Recognition of a fibronectin type-III domain of Dscam1 by a helical minibinder

A protein surface built from β-strands poses a mixed chemical problem. Nonpolar side chains lie beside charged ones and exposed backbone groups, and a partner must make up for the water it displaces from each. The target here was such a protein, a fibronectin type-III domain of the Drosophila melanogaster cell adhesion molecule Dscam1.

The target sequence was: MPYALKVLDKSGRSVQLSWAQPYDGNSPLDRYIIEFKRSRASWSEIDRVIVPGHTTEAQVQKLSPATTYNIRIVAENAIGTSQSSEAVTIITAEE

The 64-residue starting binder was: PSYDETMRTVERLFRKIVREGRLSERDKRQIRRLIREIEQNPEFRNDEDLRIARNTFRRMLAES

This is the structural model for those sequences.
């Protein structure tokens, strides 16, 4: 699973994230799936951003300002999907 | 404090820390108090949103 998920920067509608790539166990990663939701919403109602498996930073865009989000990340290879990282709480800035 | 008051405190602290770019000693004390309040109340301790916030704060304290 990915780990060390960090917020590098944020604005009223976007968040820049970084993470550490998991040990791949000789099965190269195909992609990461960034899952995010508003606080108090179910993870069944999430949005996703997909990035290439060699990536360790991404920007999540089109967020609502002054809103609390929970964000986690999942790695995927040819065999399947990892468990998610620990989630983090972020709050977007006001506009 | 009620659930809504506790969540508002969580949000206020996150905003302050992000705005200032560091953890003051007062912020650390407030965070530790908040973590205890969440852990001591079964409703808060078992709430997913407060648990994620508590864990995020714990990581911040460990890195400070």
């Amino acid at each position: 699973m990915p780990y060390a998920l960090k917020v590098l920067d944020k604005s009223g509608r976007s968040v820049q994230l970084s993470w550490a790539q998991p040990y791949d166990g000789n099965s190269p990663l195909d992609r990461y799936i960034i899952e995010f939701k508003r606080s108090r919403a179910s993870w069944s109602e999430i949005d996703r951003v997909i990035v290439p498996g060699h990536t360790t930073e991404a920007q999540v865009q089109k967020l609502s300002p002054a809103t609390t989000y929970n964000i986690r990340i999942v790695a995927e290879n040819a065999i399947g999907t990892s468990q998610s990282s620990e989630a983090v709480t972020i709050i977007t800035a006001e506009e | 404090p009620s659930y809504d008051e506790t969540m508002r405190t969580v949000e206020r602290l996150f905003r302050k820390i992000v705005r200032e770019g560091r953890l003051s000693e007062r912020d650390k004390r407030q965070i530790r108090r908040l973590i205890r309040e969440i852990e001591q109340n079964p409703e808060f301790r078992n709430d997913e949103d407060l648990r994620i916030a508590r864990n995020t704060f714990r990581r911040m304290l460990a890195e400070s």

All structures and binding outcomes described here were predicted by computation, and none was measured. Each variant carried swaps chosen by a script and was compared with the reference, the best design up to that point. The first reference was the starting binder, which could not be placed on the target with confidence.

For I52L, in helix 4 of the binder, the predicted change in binding was a decrease. Leucine kept the size of isoleucine while moving its branch point, but neither design had a reliable pose, so no contact could explain the result.

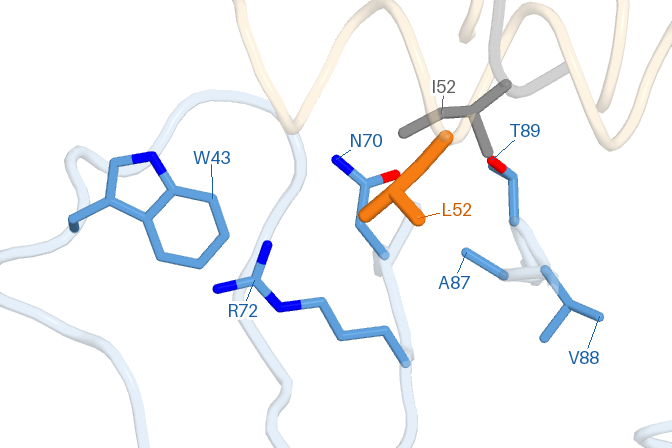
The I52L swap near target Asn70, Ala87 and Val88, with the old side chain in gray, the new one in orange and target residues in blue. The close-ups each come from a single predicted structure, whose polar contacts are dashed; the text goes by what most predictions agree on, which may be fewer bonds.

Engineered into the reference, E48L and I52T loosened predicted binding. One removed a charge from helix 4, and the other introduced a small polar side chain. The pose remained uncertain, and the starting binder was retained.

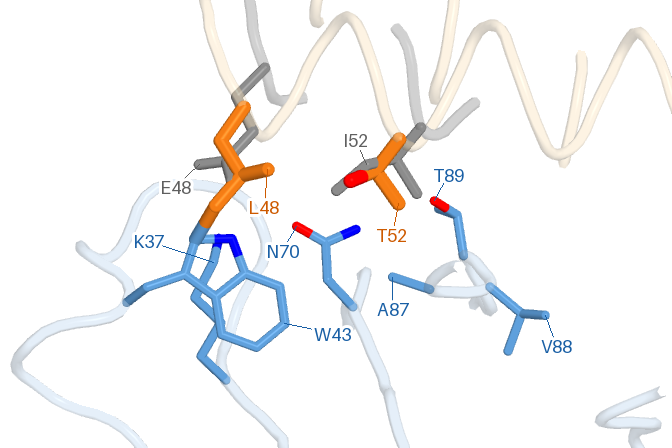
The E48L and I52T swaps, with target Lys37, Trp43, Asn70 and Val88.

After F14L, in helix 1, the binder was expected to bind far more tightly. A credible complex emerged, with binder Leu14 resting against target Ile91. Both side chains at position 14 were hydrophobic, so the gain probably came from shape, the smaller leucine fitting where a rigid ring could not. This variant became the reference.

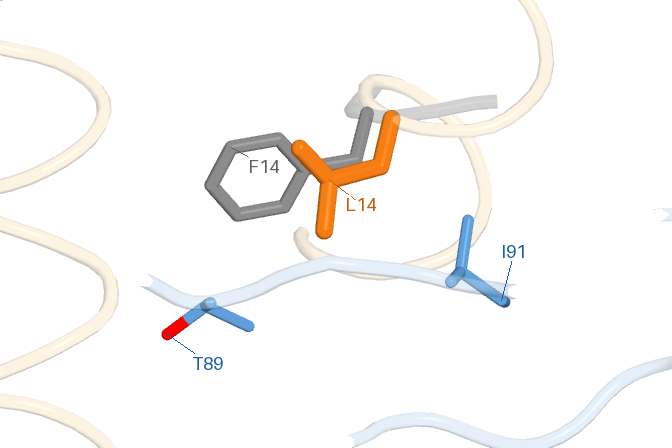
The F14L swap, with target Thr89 and Ile91.

The complex with the Y3L and A53L variant was modelled as far weaker than the reference, and its pose was unreliable. Binder Tyr3 had lain against target Arg40, while the backbone of binder Ala53 had hydrogen-bonded to target Thr89. So close an approach may leave little room for leucine, although the loss of the tyrosine ring could also have been responsible.

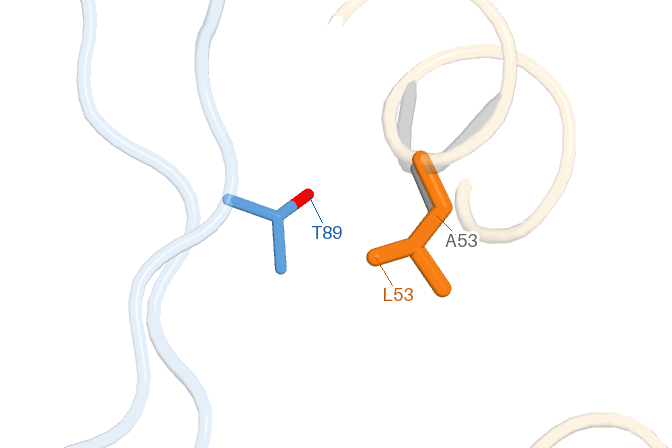
The A53L swap, with target Thr89.

For N55H with T56V, the prediction was a large decrease in binding, with no dependable pose. Binder Asn55 had only grazed target Glu86, whereas binder Thr56 had hydrogen-bonded to the backbone of target Thr89. Valine resembles threonine in shape but lacks its hydroxyl, a plausible cause that the paired swaps left unproven.

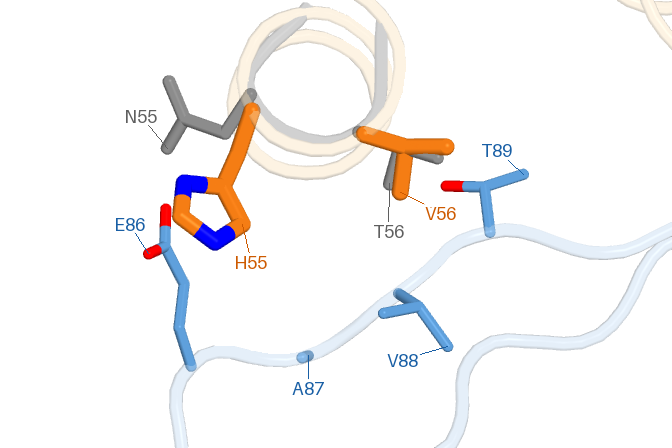
The N55H and T56V swaps laid onto the reference pose, with target Glu86 through Thr89.

Introducing E11K and L14F greatly loosened computed binding and left the complex ill defined. Binder Glu11 had hydrogen-bonded to target Thr68 and, like Leu14, had packed against target Ile91. Restoring phenylalanine undid the earlier favorable swap and may have sufficed, so the cost of reversing the charge at position 11 remained unknown.

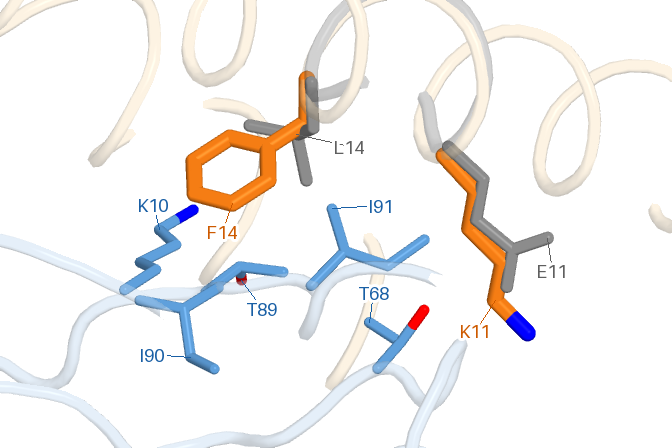
The E11K and L14F swaps laid onto the reference pose, with target Thr68, Thr89 and Ile91.

After V18N and E48D, the binder was predicted to bind more tightly. Binder Val18 had simply leaned on target Lys10. Asn18 kept that contact and added hydrogen bonds to Lys10 and to the backbone of target Ile91, as suits an amide that can both donate and accept. Binder Asp48 preserved the hydrogen bond that Glu48 had made to target Trp43. The contacts pointed toward Asn18, but neither swap was tested alone, and both were carried into the new reference.

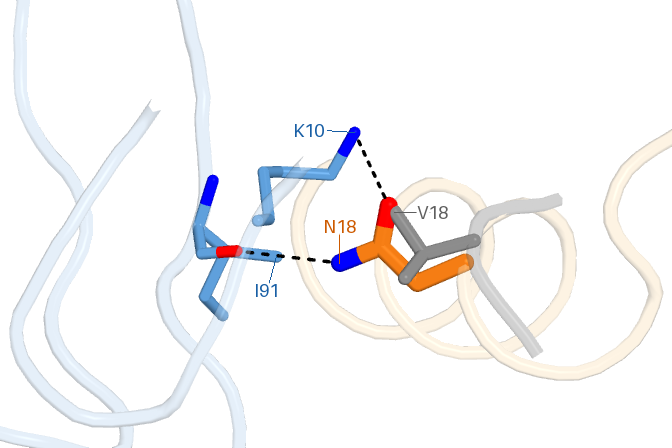
The V18N swap, with target Lys10 and Ile91.

The R15L and R59D variant formed a complex predicted to be less tight than the reference. Binder Leu15 still touched target Ile91, as Arg15 had. Binder Arg59, however, had made a salt bridge to target Glu86 and a hydrogen bond to the backbone of target Ala87, and Asp59 found no lasting partner. Its shorter reach and negative charge probably suited that acidic neighborhood poorly.

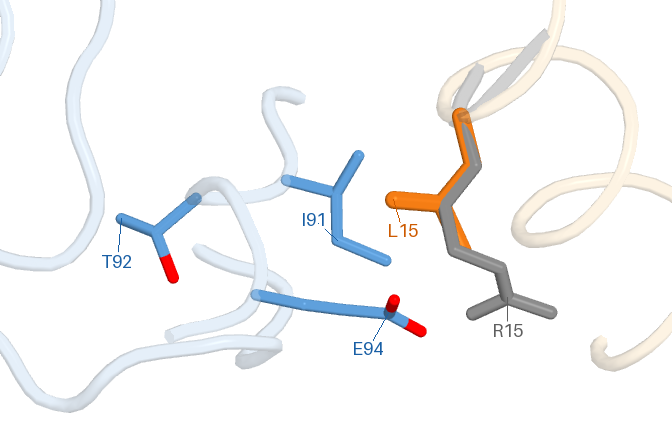
The R15L swap, with target Ile91, Thr92 and Glu94.

For L14E alone, the computed change was a large decrease in binding. The binder no longer settled convincingly on the target. Leu14 had covered part of target Ile91, and a carboxylate there would presumably have to shed water against a hydrocarbon that offered nothing in return.

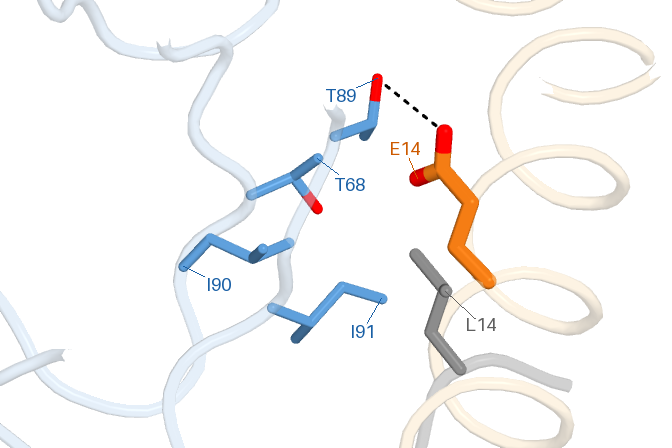
The L14E swap, with target Thr68, Thr89, Ile90 and Ile91.

Built into the reference, E11V and D49N sharply weakened predicted binding, and the pose became uncertain. Valine could not reproduce the hydrogen bond from binder Glu11 to target Thr68. Binder Asp49 had engaged the target through a salt bridge to Lys37, packing against Ser39 and Arg40, and hydrogen bonds to Asn70 and the Arg40 backbone. Both swaps removed a negative charge, and their effects could not be separated.

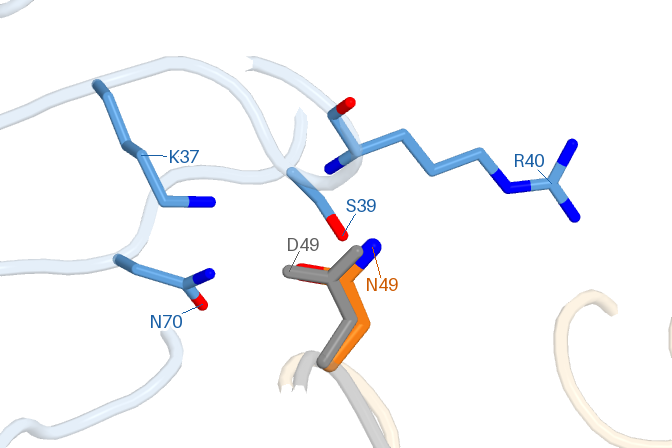
The D49N swap laid onto the reference pose, with target Lys37, Ser39, Arg40 and Asn70.

After M7Y and N18Q, the binder was expected to bind about as before. Binder Met7 had only brushed target Ser39 and Arg40, whereas Tyr7 hydrogen-bonded to the first and packed against the second. Meanwhile, the longer Gln18 touched target Lys10 and Ala93 but lost the hydrogen bonds of Asn18. A gain may have cancelled a loss, and the reference was kept.

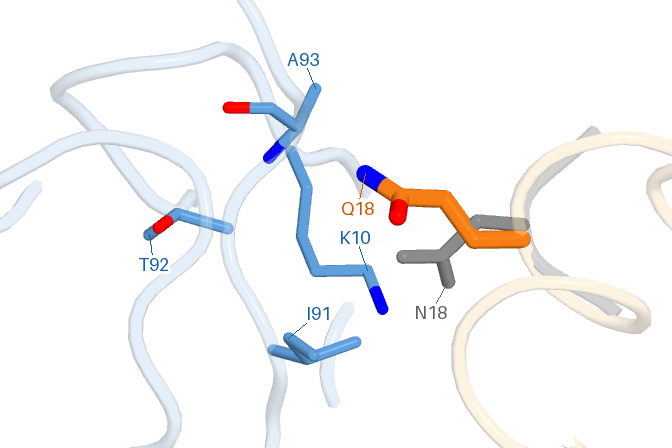
The N18Q swap, with target Lys10, Ile91 and Ala93.

The complex with the R15I and D48W variant was computed to be much less tight than the reference and had no trustworthy geometry. Tryptophan replaced the small acceptor that had bonded to target Trp43 with a bulky ring. Isoleucine put a β-branched residue, less favorable in helices, where binder Arg15 had met target Ile91. Either could have done the damage.

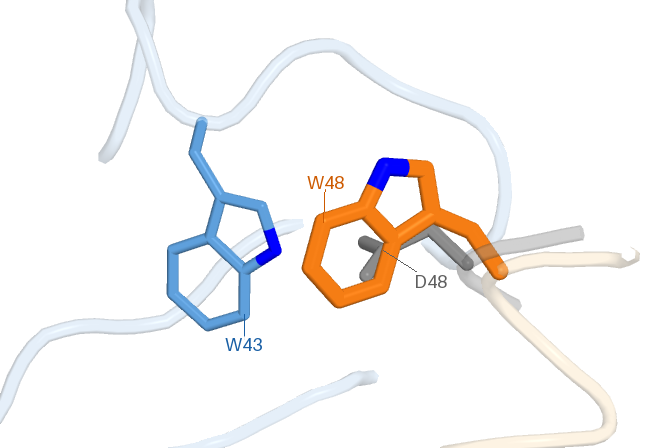
The D48W swap, with target Trp43.

For I52L, now tried in a binder with a defined pose, the predicted change was a large decrease in binding. Binder Ile52 had nestled against target Asn70, Ala87 and Val88. Leu52 lost the Val88 contact, and nearby binder Asp49 lost its hydrogen bond to Asn70. Because the two side chains are isomers, this patch appeared to select for shape as well as hydrophobicity.

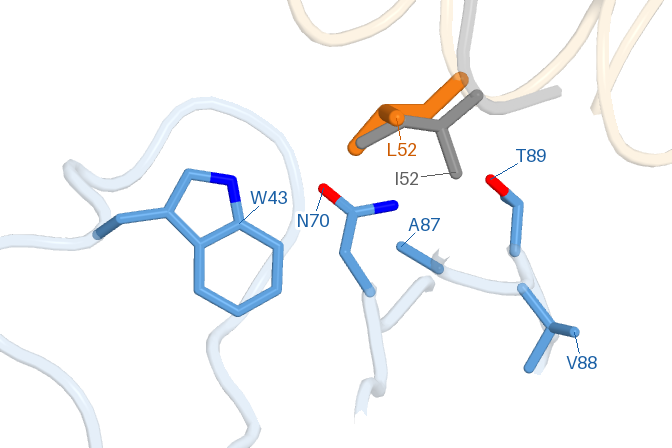
The I52L swap, with target Asn70, Ala87 and Val88.

Engineered together, M7F and D49V tightened predicted binding. In place of the glancing contacts of Met7, binder Phe7 packed against target Ser39, Arg40 and Thr68. Binder Val49 stayed against Ser39 and Arg40 but gave up the salt bridge and hydrogen bonds of Asp49, which were thus dispensable in this setting. Better ring packing, cheaper desolvation or both may have outweighed their loss. The pair was carried into the new reference.

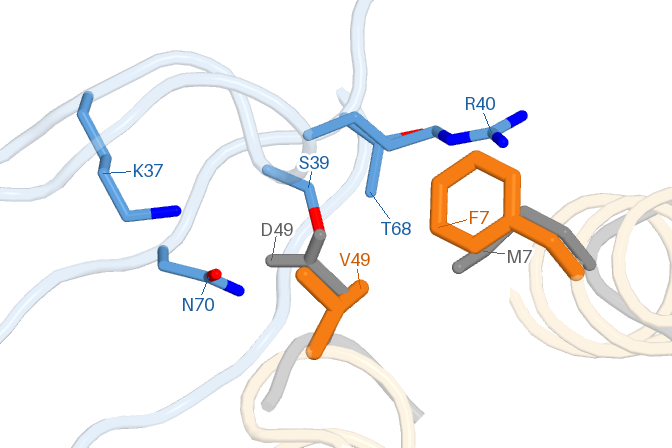
The M7F and D49V swaps, with target Lys37, Ser39, Arg40, Thr68 and Asn70.

After D48W and T56M, the binder was expected to bind far more loosely and could not be reliably positioned. The swaps removed the groups through which binder Asp48 had bonded to target Trp43 and binder Thr56 to the backbone of target Thr89. Both positions had figured in earlier large losses, but always alongside another swap.

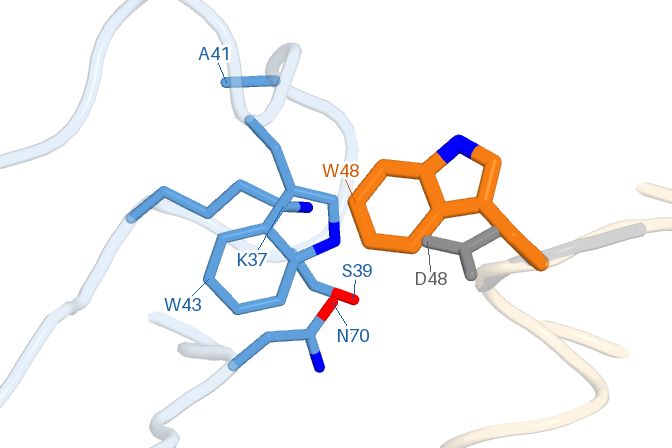
The D48W swap laid onto the reference pose, with target Lys37, Ser39 and Trp43.

The F7R and L14E variant gave a complex modelled as far weaker than the reference, again without a settled pose. Charges replaced both the ring beside target Arg40 and the leucine against target Thr89 and Ile91. L14E had been damaging alone, so any added repulsion between binder Arg7 and target Arg40 remained conjecture.

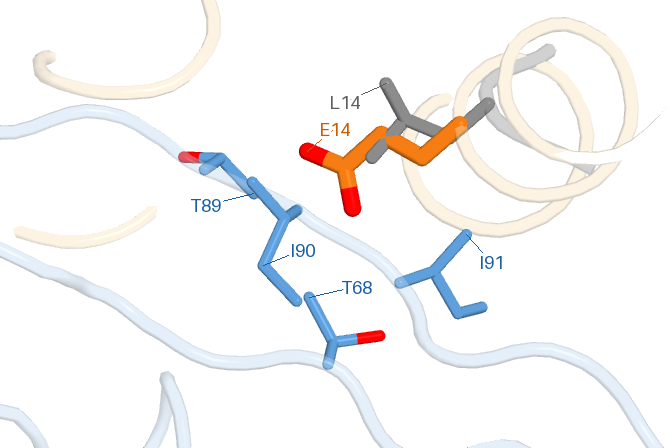
The L14E swap laid onto the reference pose, with target Thr68, Thr89 and Ile91.

The best design overall carried M7F, F14L, V18N, E48D and D49V. It had a confidently modelled interface and was predicted to bind far better than the starting binder.

Its sequence was: PSYDETFRTVERLLRKINREGRLSERDKRQIRRLIREIEQNPEFRNDDVLRIARNTFRRMLAES

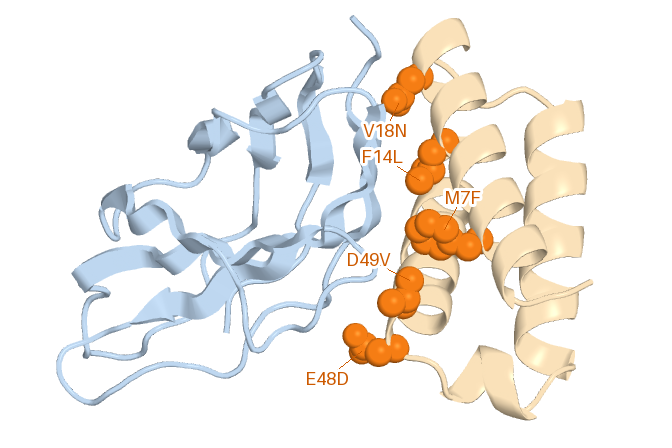
The whole final complex, with the target in pale blue, the binder in pale orange and side chains that differ from the start as orange spheres.

Taken together, the predictions favored closely fitted nonpolar side chains on binder helices 1 and 4, facing the target's strands. The firmest evidence, from single swaps, supported leucine at position 14 against target Thr89 and Ile91, and isoleucine at position 52 against target Asn70, Ala87 and Val88. Paired swaps supported Phe7 and Val49 against the target loop bearing Ser39 and Arg40, where binder Tyr3 added packing and Asp4 a salt bridge.

Around this core, the favored binder offered hydrogen-bonding partners: Glu11 for target Thr68, Asn18 for Lys10 and the Ile91 backbone, Asp48 for Trp43, and Thr56 and Arg59 for the backbone at Thr89 and Ala87. The predictions argued most clearly against phenylalanine or glutamate at binder position 14 and leucine at 52. Less certainly, because those swaps came in pairs, they argued against bulk at 48 or 53, an acid at 59, and the loss of Glu11 or the Thr56 hydroxyl.